Scientist: How does a binder hold a surface that mixes greasy side chains with acidic ones? It has to cover the oily part without leaving the charged and polar groups poorly matched. The target is the carrier domain-containing protein from Campylobacter sputorum, and the binder is a nanobody.
Target sequence: MDKKIADIVINCLDETVQNYTDLTLKADENTIIFGENGALDSLALVALISEIESEISNKFNKDIILASEKAMSMKNSPFLNVKSLSKFIYEEMNESNGN
Starting nanobody: QVQLVESGGGLVQPGGSLRLSCAASGSTFSLKWHGWYRQAPGKQRELVAHINNRGKTLYADSVKGRFTISRDNAKNTVYLQMNSLKPEDTAVYYCNEISDDEFLKIYFSGVLKGSWGQGTQVTVSS

Co-folded model of the target and the binder:
């Protein structure tokens, strides 16, 4: 469910911003995560991704890998904002079903 | 230019502790990022812990609660305190010094960017 995934991303992002940055923000679907004007540096981004992978494993019993060479090579970065990351997670979960 | 020297490895029984040190020279230590990675025989080098120039830390899930990374800017030294050691922690441990943009390349792609030490062996065996 796209809404469930987006809620996971938003909750994890809010925690990561609180723990790794001095920013005060409440994330939404358009929040820029990484890159120019992004909330997170690369360490915080990896912390976010690791927490999301853990939450997906716990809530959906699926082990996906978002921190991958595939993600780094995509023409449009999945880590740009909440919406793009949520879409990427959904696609990776569906590929995991093929196993 | 930048030289990193690890020490503190050795043979220890399960449940034991070790403290690794990595002394750096030839760098602007306080402005850089530092990490500990490990490589077991037949496996790829993996992140253990990382600390950025602001003191924020990241740990692999397998070591959370048991290992602590820290650094002393006055001594240009990064440390890894390893407690409750298990046989699966047996590996060569490497420290590195990098800039922030190099971190993603190492983490996502396994590319060994930045400065690395020669490694120190940690063996956990009864």
């Amino acid at each position: 469910m796209d809404k469930k995934i987006a809620d996971i991303v938003i909750n994890c992002l809010d925690e990561t911003v609180q723990n790794y940055t001095d920013l005060t923000l409440k994330a939404d679907e358009n929040t820029i995560i990484f890159g120019e004007n992004g909330a997170l540096d690369s360490l915080a981004l990896v912390a976010l991704i690791s927490e999301i992978e853990s939450e997906i494993s716990n809530k959906f019993n699926k082990d996906i890998i978002l921190a991958s060479e595939k993600a780094m090579s995509m023409k449009n970065s999945p880590f740009l904002n909440v919406k793009s990351l949520s879409k990427f997670i959904y696609e990776e979960m569906n590929e995991s079903n093929g196993n | 230019q930048v030289q990193l020297v690890e020490s503190g490895g050795g043979l220890v029984q399960p449940g034991g502790s070790l403290r690794l040190s990595c002394a750096a020279s030839g760098s602007t230590f306080s402005l850089k990022w530092h990490g500990w990675y490990r490589q077991a025989p037949g496996k790829q080098r993996e992140l253990v812990a990382h600390i950025n120039n602001r003191g924020k830390t990241l740990y692999a899930d397998s070591v959370k609660g048991r290992f602590t990374i820290s650094r002393d800017n006055a001594k240009n030294t990064v440390y890894l305190q390893m407690n409750s050691l298990k046989p699966e922690d047996t590996a060569v441990y490497y420290c590195n010094e990098i800039s922030d943009d190099e971190f993603l390349k190492i983490y996502f792609s396994g590319v060994l960017k930045g400065s690395w030490g020669q490694g120190t062996q940690v063996t956990v065996s009864s």

Colleague: On the target, L43, V46, A47, I49, M72 and F79 supply the grease, Y20 and S42 offer polar groups, and D22, D41 and E69 carry negative charge. Residues are counted straight along each chain, not by an antibody scheme. Everything here, structures and binding effects alike, is calculated; no experiment stands behind it.

Scientist: The first round joins R54->T + D100->Y + L104->Q. In the binder's CDR2, R54 forms a salt bridge with target D22. In CDR3, D100 hydrogen-bonds to S42 through its backbone, and L104 lies against F34, S42 and L45. How does this variant compare with the reference in affinity?

Colleague: It is predicted to fall far short of the reference, which stays as it was. The model gives no reliable placement for the new residues, so their contacts can't be read. The swaps remove a positive charge and a greasy side chain, either of which could hurt, but the three can't be separated.

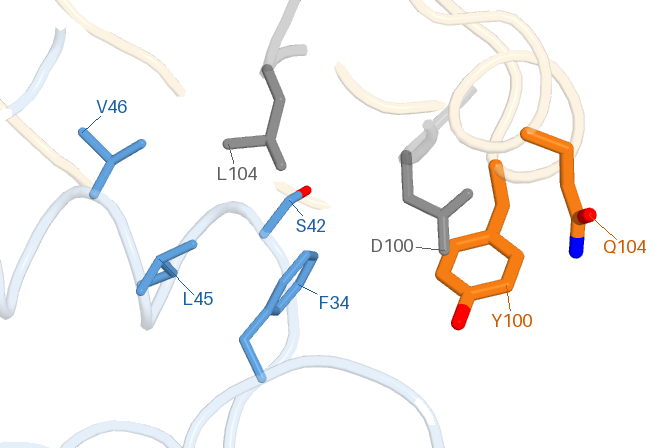
Close-up of L104->Q and D100->Y near target F34, S42, L45 and V46, with the old side chains gray, the new ones orange, the target's residues blue, and the variant laid onto the earlier design's pose. Throughout, dashed lines are the polar contacts of just the one model drawn; the text goes by what most predictions agree on, which may be fewer bonds.

Scientist: Next is Y107->P, also in CDR3. The tyrosine rests on target V46 and A67. Is the swap an upgrade for binding?

Colleague: No, it's a steep downgrade by prediction, and the reference is unchanged. The proline's position can't be trusted either. Proline has no aromatic ring to cover those two residues and stiffens the backbone, which probably explains the loss.

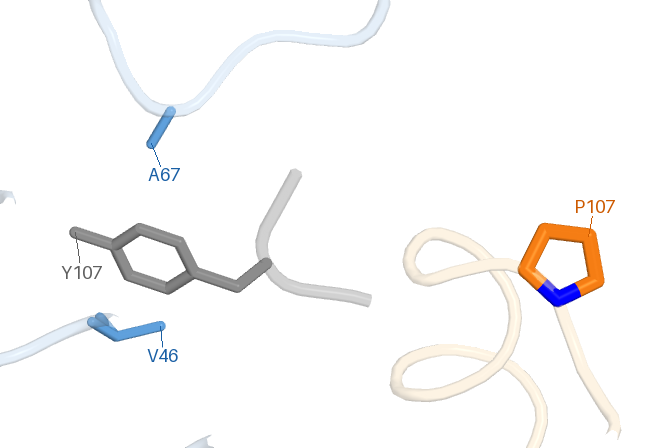
Close-up of Y107->P near target V46 and A67, with the variant laid onto the earlier design's pose.

Scientist: Categorise K105->L: affinity-enhancing, affinity-reducing or affinity-neutral. This CDR3 lysine has no steady contact with the target.

Colleague: Affinity-enhancing, by prediction, so L105 joins the reference. The leucine now lies against target M72, and W33 in CDR1 adds contact with S42, while L104 lets go of L45. A greasy side chain likely suits M72 better than a charged one.

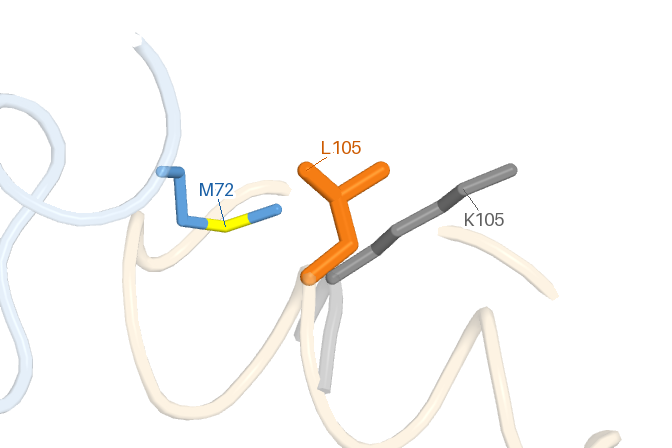
Close-up of K105->L near target M72.

Scientist: At the same position, how does L105->R compare with the reference? The leucine sits on M72.

Colleague: It is expected to fall short of the reference, which keeps L105. The arginine still touches M72, so contact alone doesn't settle the matter. The likely reason is that its charge gains little from a nonpolar neighbor.

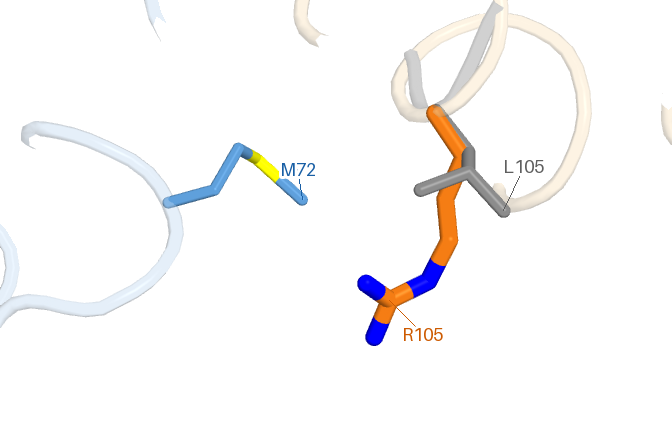
Close-up of L105->R near target M72.

Scientist: Is T57->L + F103->D + F108->L an upgrade? T57, in CDR2, hydrogen-bonds to target Y20 through its backbone. In CDR3, F103 covers S42, L43 and V46, while F108 reaches I49, A67, S68, M72 and F79.

Colleague: No, the predictions make it a severe downgrade, and the reference holds. No dependable pose comes with it. Putting a charge in place of F103 on a greasy surface looks costly, but the other two swaps could share the blame.

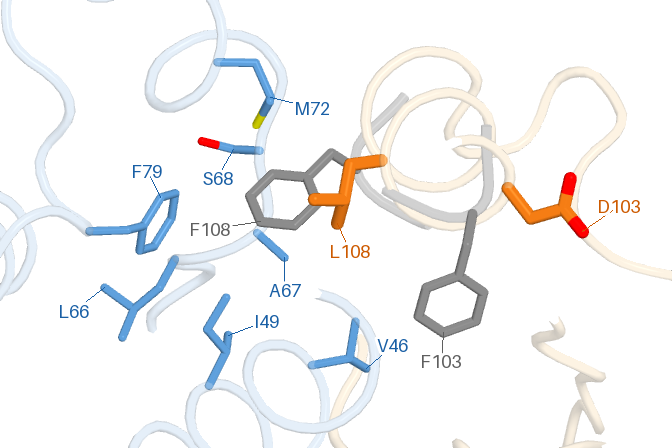
Close-up of F108->L and F103->D near target V46, I49, L66, A67, S68, M72 and F79.

Scientist: Categorise Y107->W + F108->L + S109->F. These are CDR3 neighbors: Y107 on V46 and A67, F108 on its five target residues, and S109 only grazing E69 and M72.

Colleague: Strongly affinity-reducing, as modelled, so nothing is carried forward. The new residues can't be placed with confidence. Three size changes in a row may disturb the packing, but this round can't say which matters most.

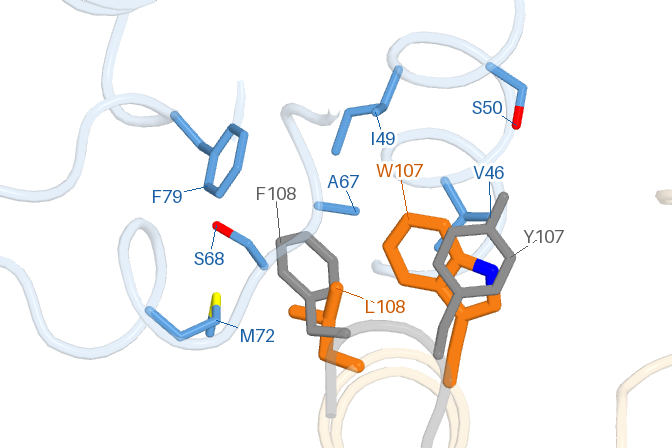
Close-up of F108->L and Y107->W near target V46, I49, S50, A67, S68, M72 and F79.

Scientist: How does D100->E compare with the reference? The aspartate in CDR3 hydrogen-bonds to target S42.

Colleague: It is predicted to outperform the reference, and E100 is carried forward. The glutamate hydrogen-bonds to S42 and to that residue's backbone, and also packs against it. The acid is kept but the side chain is longer, which probably allows the fuller contact.

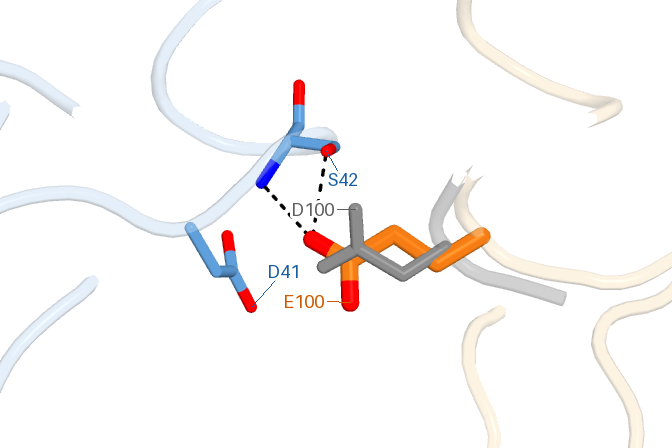
Close-up of D100->E near target D41 and S42.

Scientist: Is F103->L an upgrade? The phenylalanine covers S42, L43 and V46.

Colleague: No, it's a large downgrade in predicted binding, and F103 stays. Leucine touches the same three residues, and W33 and L104 pick up D41 and L45. But E100 loses its listed contacts with S42. Leucine is smaller and has no aromatic ring, so it may not support this part of the interface as well.

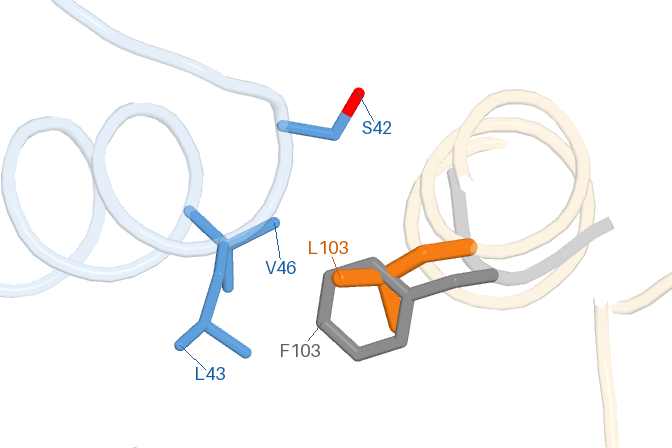
Close-up of F103->L near target S42, L43 and V46.

Scientist: Categorise W33->I + T57->W + S109->K. W33 packs on target S42 and L43, T57 has its backbone hydrogen bond to Y20, and S109 now packs on E69.

Colleague: Affinity-reducing by a wide margin, according to the predictions; the reference remains. Lysine beside an acidic residue sounds attractive, yet the model offers no clear pose in which to see that pairing. With W33's aromatic surface lost in the same round, no single swap can be blamed.

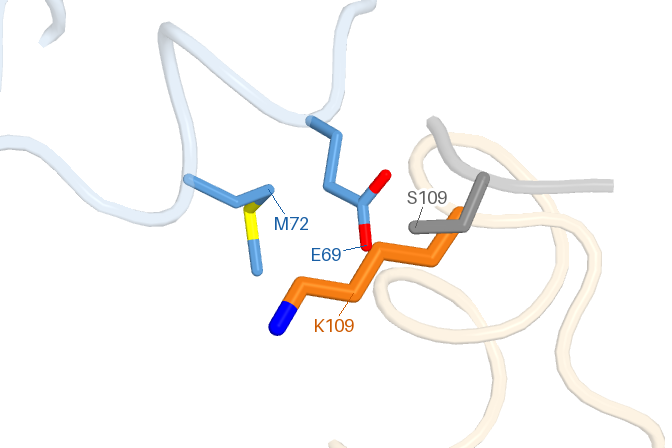
Close-up of S109->K near target E69 and M72.

Scientist: Back to F103, which still covers S42, L43 and V46. How does F103->I compare with the reference?

Colleague: It is predicted to fall far short, so the phenylalanine stays. Where the isoleucine sits is uncertain. Like leucine, it is greasy but not aromatic, which suggests that hydrophobicity alone isn't enough here.

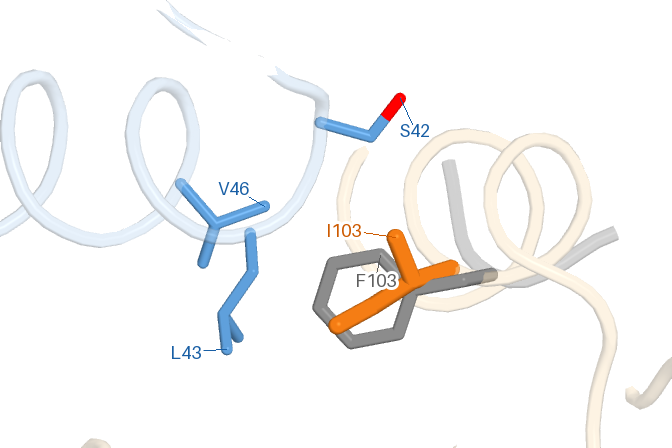
Close-up of F103->I near target S42, L43 and V46.

Scientist: Is T28->D + D101->E + L105->K an upgrade? T28 in CDR1 and D101 in CDR3 have no steady target contact, while L105 packs on M72.

Colleague: No, it's a marked downgrade on the computed ranking, and the reference is kept. D28 and E101 still touch nothing steadily, K105 only skims M72, and T57 loses its hydrogen bond to Y20. Losing the greasy contact at 105 is a plausible cause, though not an isolated one.

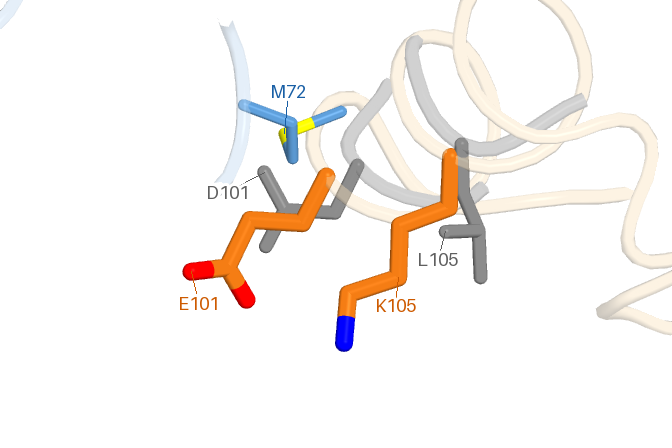
Close-up of L105->K and D101->E near target M72.

Scientist: Categorise K56->R + V111->I + K113->Y. K56 in CDR2 packs on target Y20; V111 and K113, late in CDR3, have no steady contact.

Colleague: Affinity-enhancing, by prediction, and all three swaps enter the reference. R56 packs on Y20 and T21, hydrogen-bonds to Y20's backbone and forms a salt bridge with D22. L58 gains Y20, while T57 loses its backbone bond there. I111 makes only slight contact with E69, and Y113 none. The new contacts point to R56, but the round doesn't isolate it.

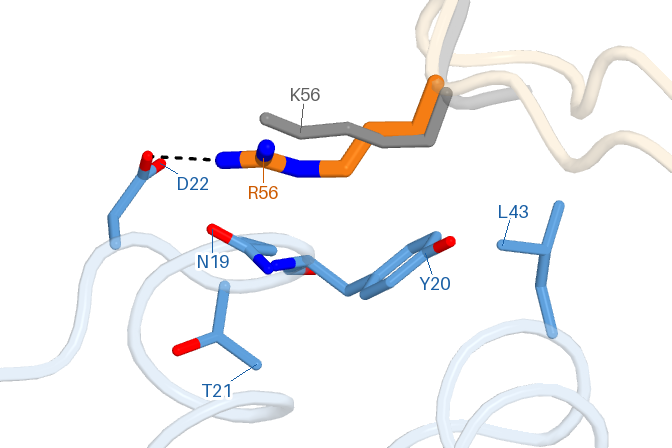
Close-up of K56->R near target N19, Y20, T21, D22 and L43.

Scientist: How does S109->G compare with the reference? The serine packs on E69.

Colleague: It is expected to fall far short of the reference, so S109 stays. Glycine has no steady contact with the target. Having no side chain, it can't replace the serine's contact, and its added flexibility may also hurt.

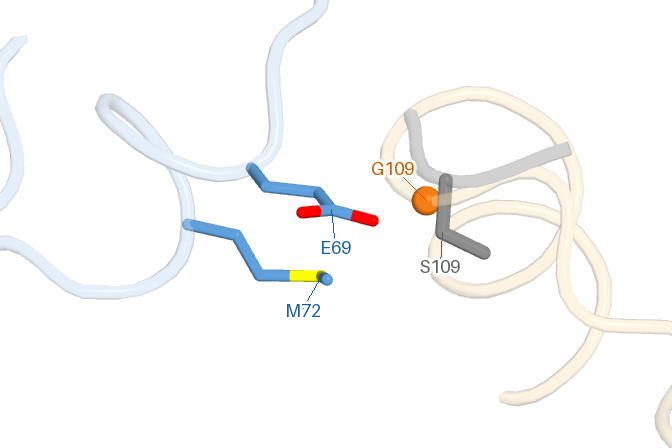
Close-up of S109->G near target E69 and M72.

Scientist: Is E100->Q an upgrade? The glutamate bonds to S42 and its backbone and packs there, but it also sits near D41, another negative charge.

Colleague: No, it's a predicted downgrade, and E100 remains. Glutamine keeps the bond to S42's backbone and the packing, but loses the other hydrogen bond to S42. Relieving the like charges doesn't make up for that, which suggests that the acid itself is useful.

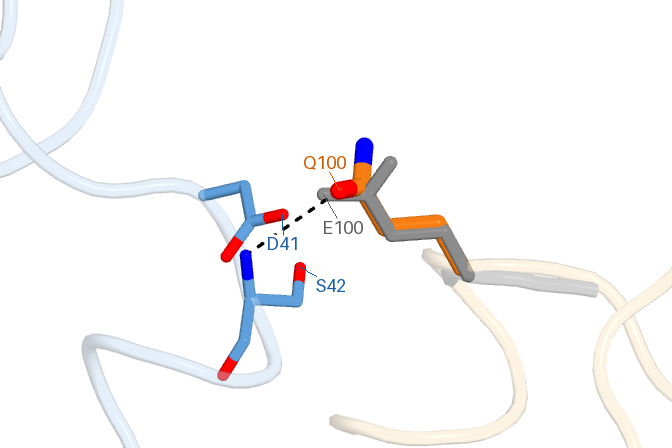
Close-up of E100->Q near target D41 and S42.

Scientist: Categorise N52->M. This CDR2 asparagine packs on target L43.

Colleague: Affinity-reducing, the predictions say, so N52 is kept. The methionine still packs on L43, but R56 loses its contact with T21, and E100 is no longer close to D41. Those shifts don't clearly explain the result.

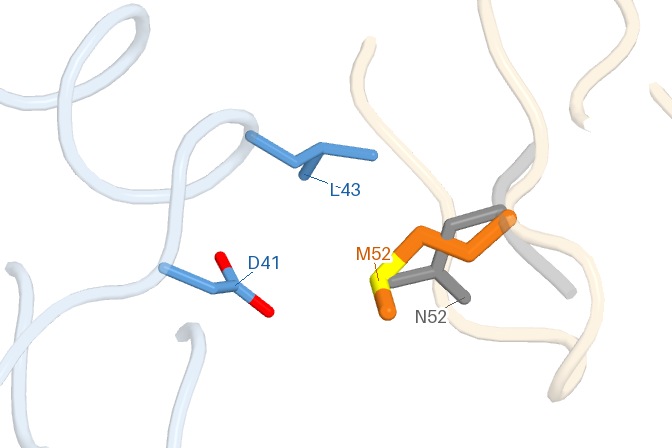
Close-up of N52->M near target D41 and L43.

Scientist: Y107->W comes up again, this time alone. The tyrosine rests on V46 and A67. How does the variant compare with the reference?

Colleague: It is predicted to fall well short, and Y107 stays. The tryptophan holds V46 but loses A67. It is aromatic too, so its larger size is the likelier problem.

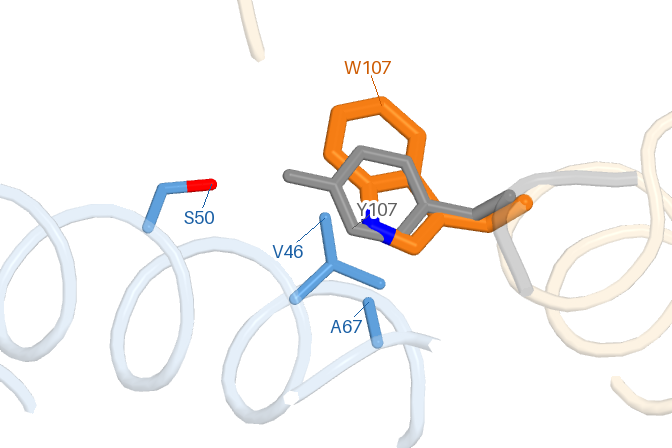
Close-up of Y107->W near target V46, S50 and A67.

Scientist: Is T57->Y + L58->G + F103->V an upgrade? T57 now makes only faint contact with Y20 and L43, L58 packs on Y20, L43, V46 and A47, and F103 covers S42, L43 and V46.

Colleague: No, it's a heavy downgrade as computed, and the reference stands. No pose is firm enough to interpret. Two greasy side chains shrink at once, which probably uncovers the target's oily surface, but their shares can't be divided.

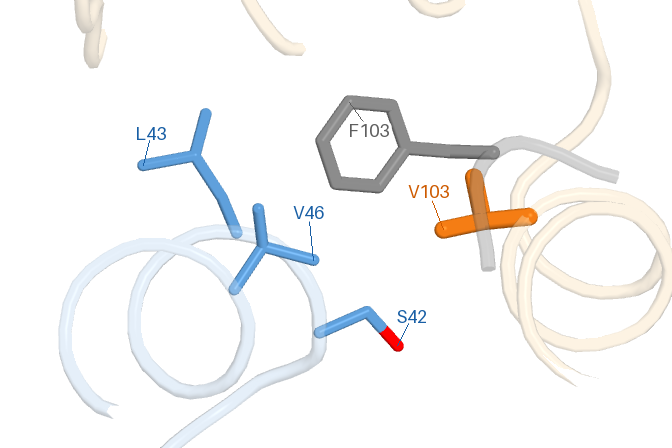
Close-up of F103->V near target S42, L43 and V46, with the variant laid onto the earlier design's pose.

Scientist: Categorise S109->L, where the serine packs on E69.

Colleague: Affinity-neutral, by prediction; with no clear gain, the reference keeps S109. Leucine packs on E69 and adds M72. The extra greasy contact may be offset by losing a polar group beside an acid.

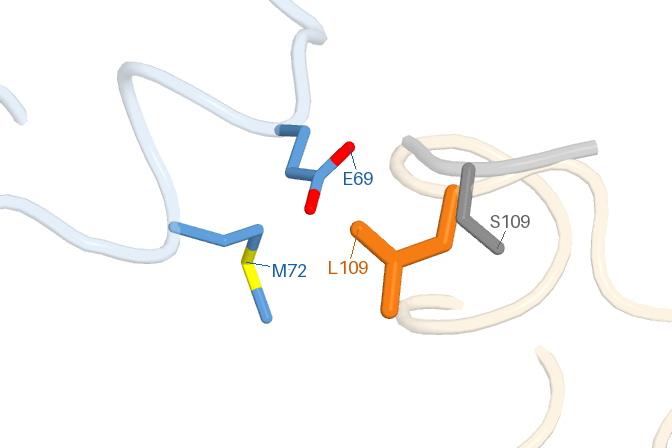
Close-up of S109->L near target E69 and M72.

Scientist: And E100->N? The glutamate has its two hydrogen bonds and packing at S42, with D41 nearby. How does the variant compare with the reference?

Colleague: It is predicted to fall short of the reference, so E100 stays. Asparagine keeps one hydrogen bond to S42 but loses the bond to its backbone and the packing. It is both shorter and uncharged, a likely double handicap.

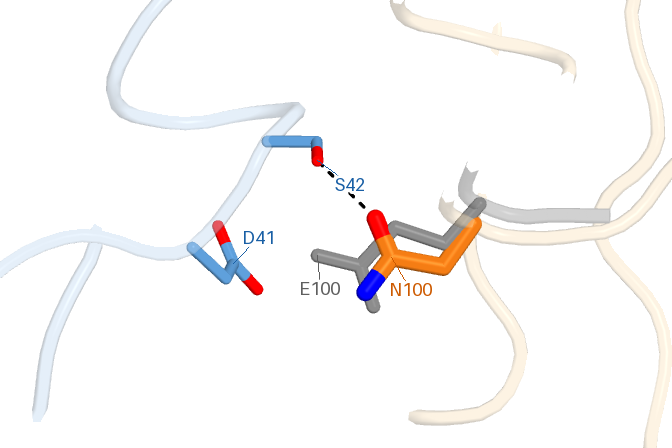
Close-up of E100->N near target D41 and S42.

Scientist: Which design comes out best, then?

Colleague: The one carrying K105->L, D100->E and K56->R + V111->I + K113->Y. It is predicted to bind far better than the starting nanobody, though whether it really binds is unknown.
Best design: QVQLVESGGGLVQPGGSLRLSCAASGSTFSLKWHGWYRQAPGKQRELVAHINNRGRTLYADSVKGRFTISRDNAKNTVYLQMNSLKPEDTAVYYCNEISEDEFLLIYFSGILYGSWGQGTQVTVSS

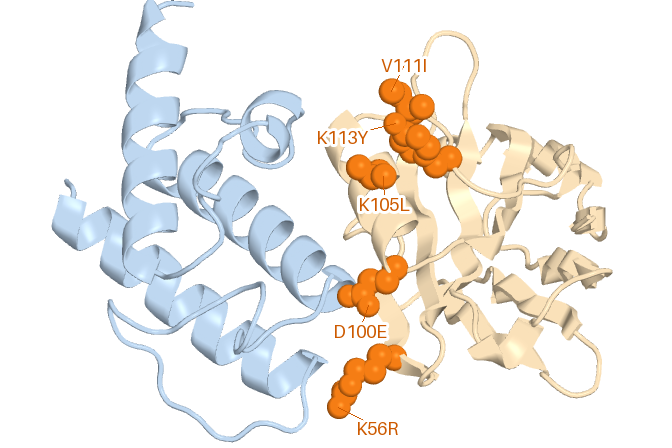
The whole final complex, with the target pale blue, the binder pale orange, and the side chains that differ from the start shown as orange spheres.

Scientist: So what does this target want from a binder?

Colleague: The predictions favor an aromatic CDR3 core. F103 covers S42, L43 and V46, and neither leucine nor isoleucine replaces it. Y107 suits V46 and A67 better than proline or the bulkier tryptophan. Position 100 favors glutamate, with both length and charge, over aspartate, glutamine or asparagine. Position 105 favors leucine against M72; arginine does worse, and lysine did too, though its return came with other swaps.

Scientist: And the rest?

Colleague: Position 109 needs a side chain: serine and leucine rank alike, while glycine does badly. N52 is favored over methionine, for unclear reasons. Arginine at 56 looks well matched to Y20 and D22, though it arrived with two other swaps. W33, L58, L104 and F108 supply greasy contact and seem worth keeping, but they were changed only in groups, so their individual weight is unproven. What the predictions advise against is trimming the aromatic core, placing charge against M72, or shortening or neutralizing the acid at S42.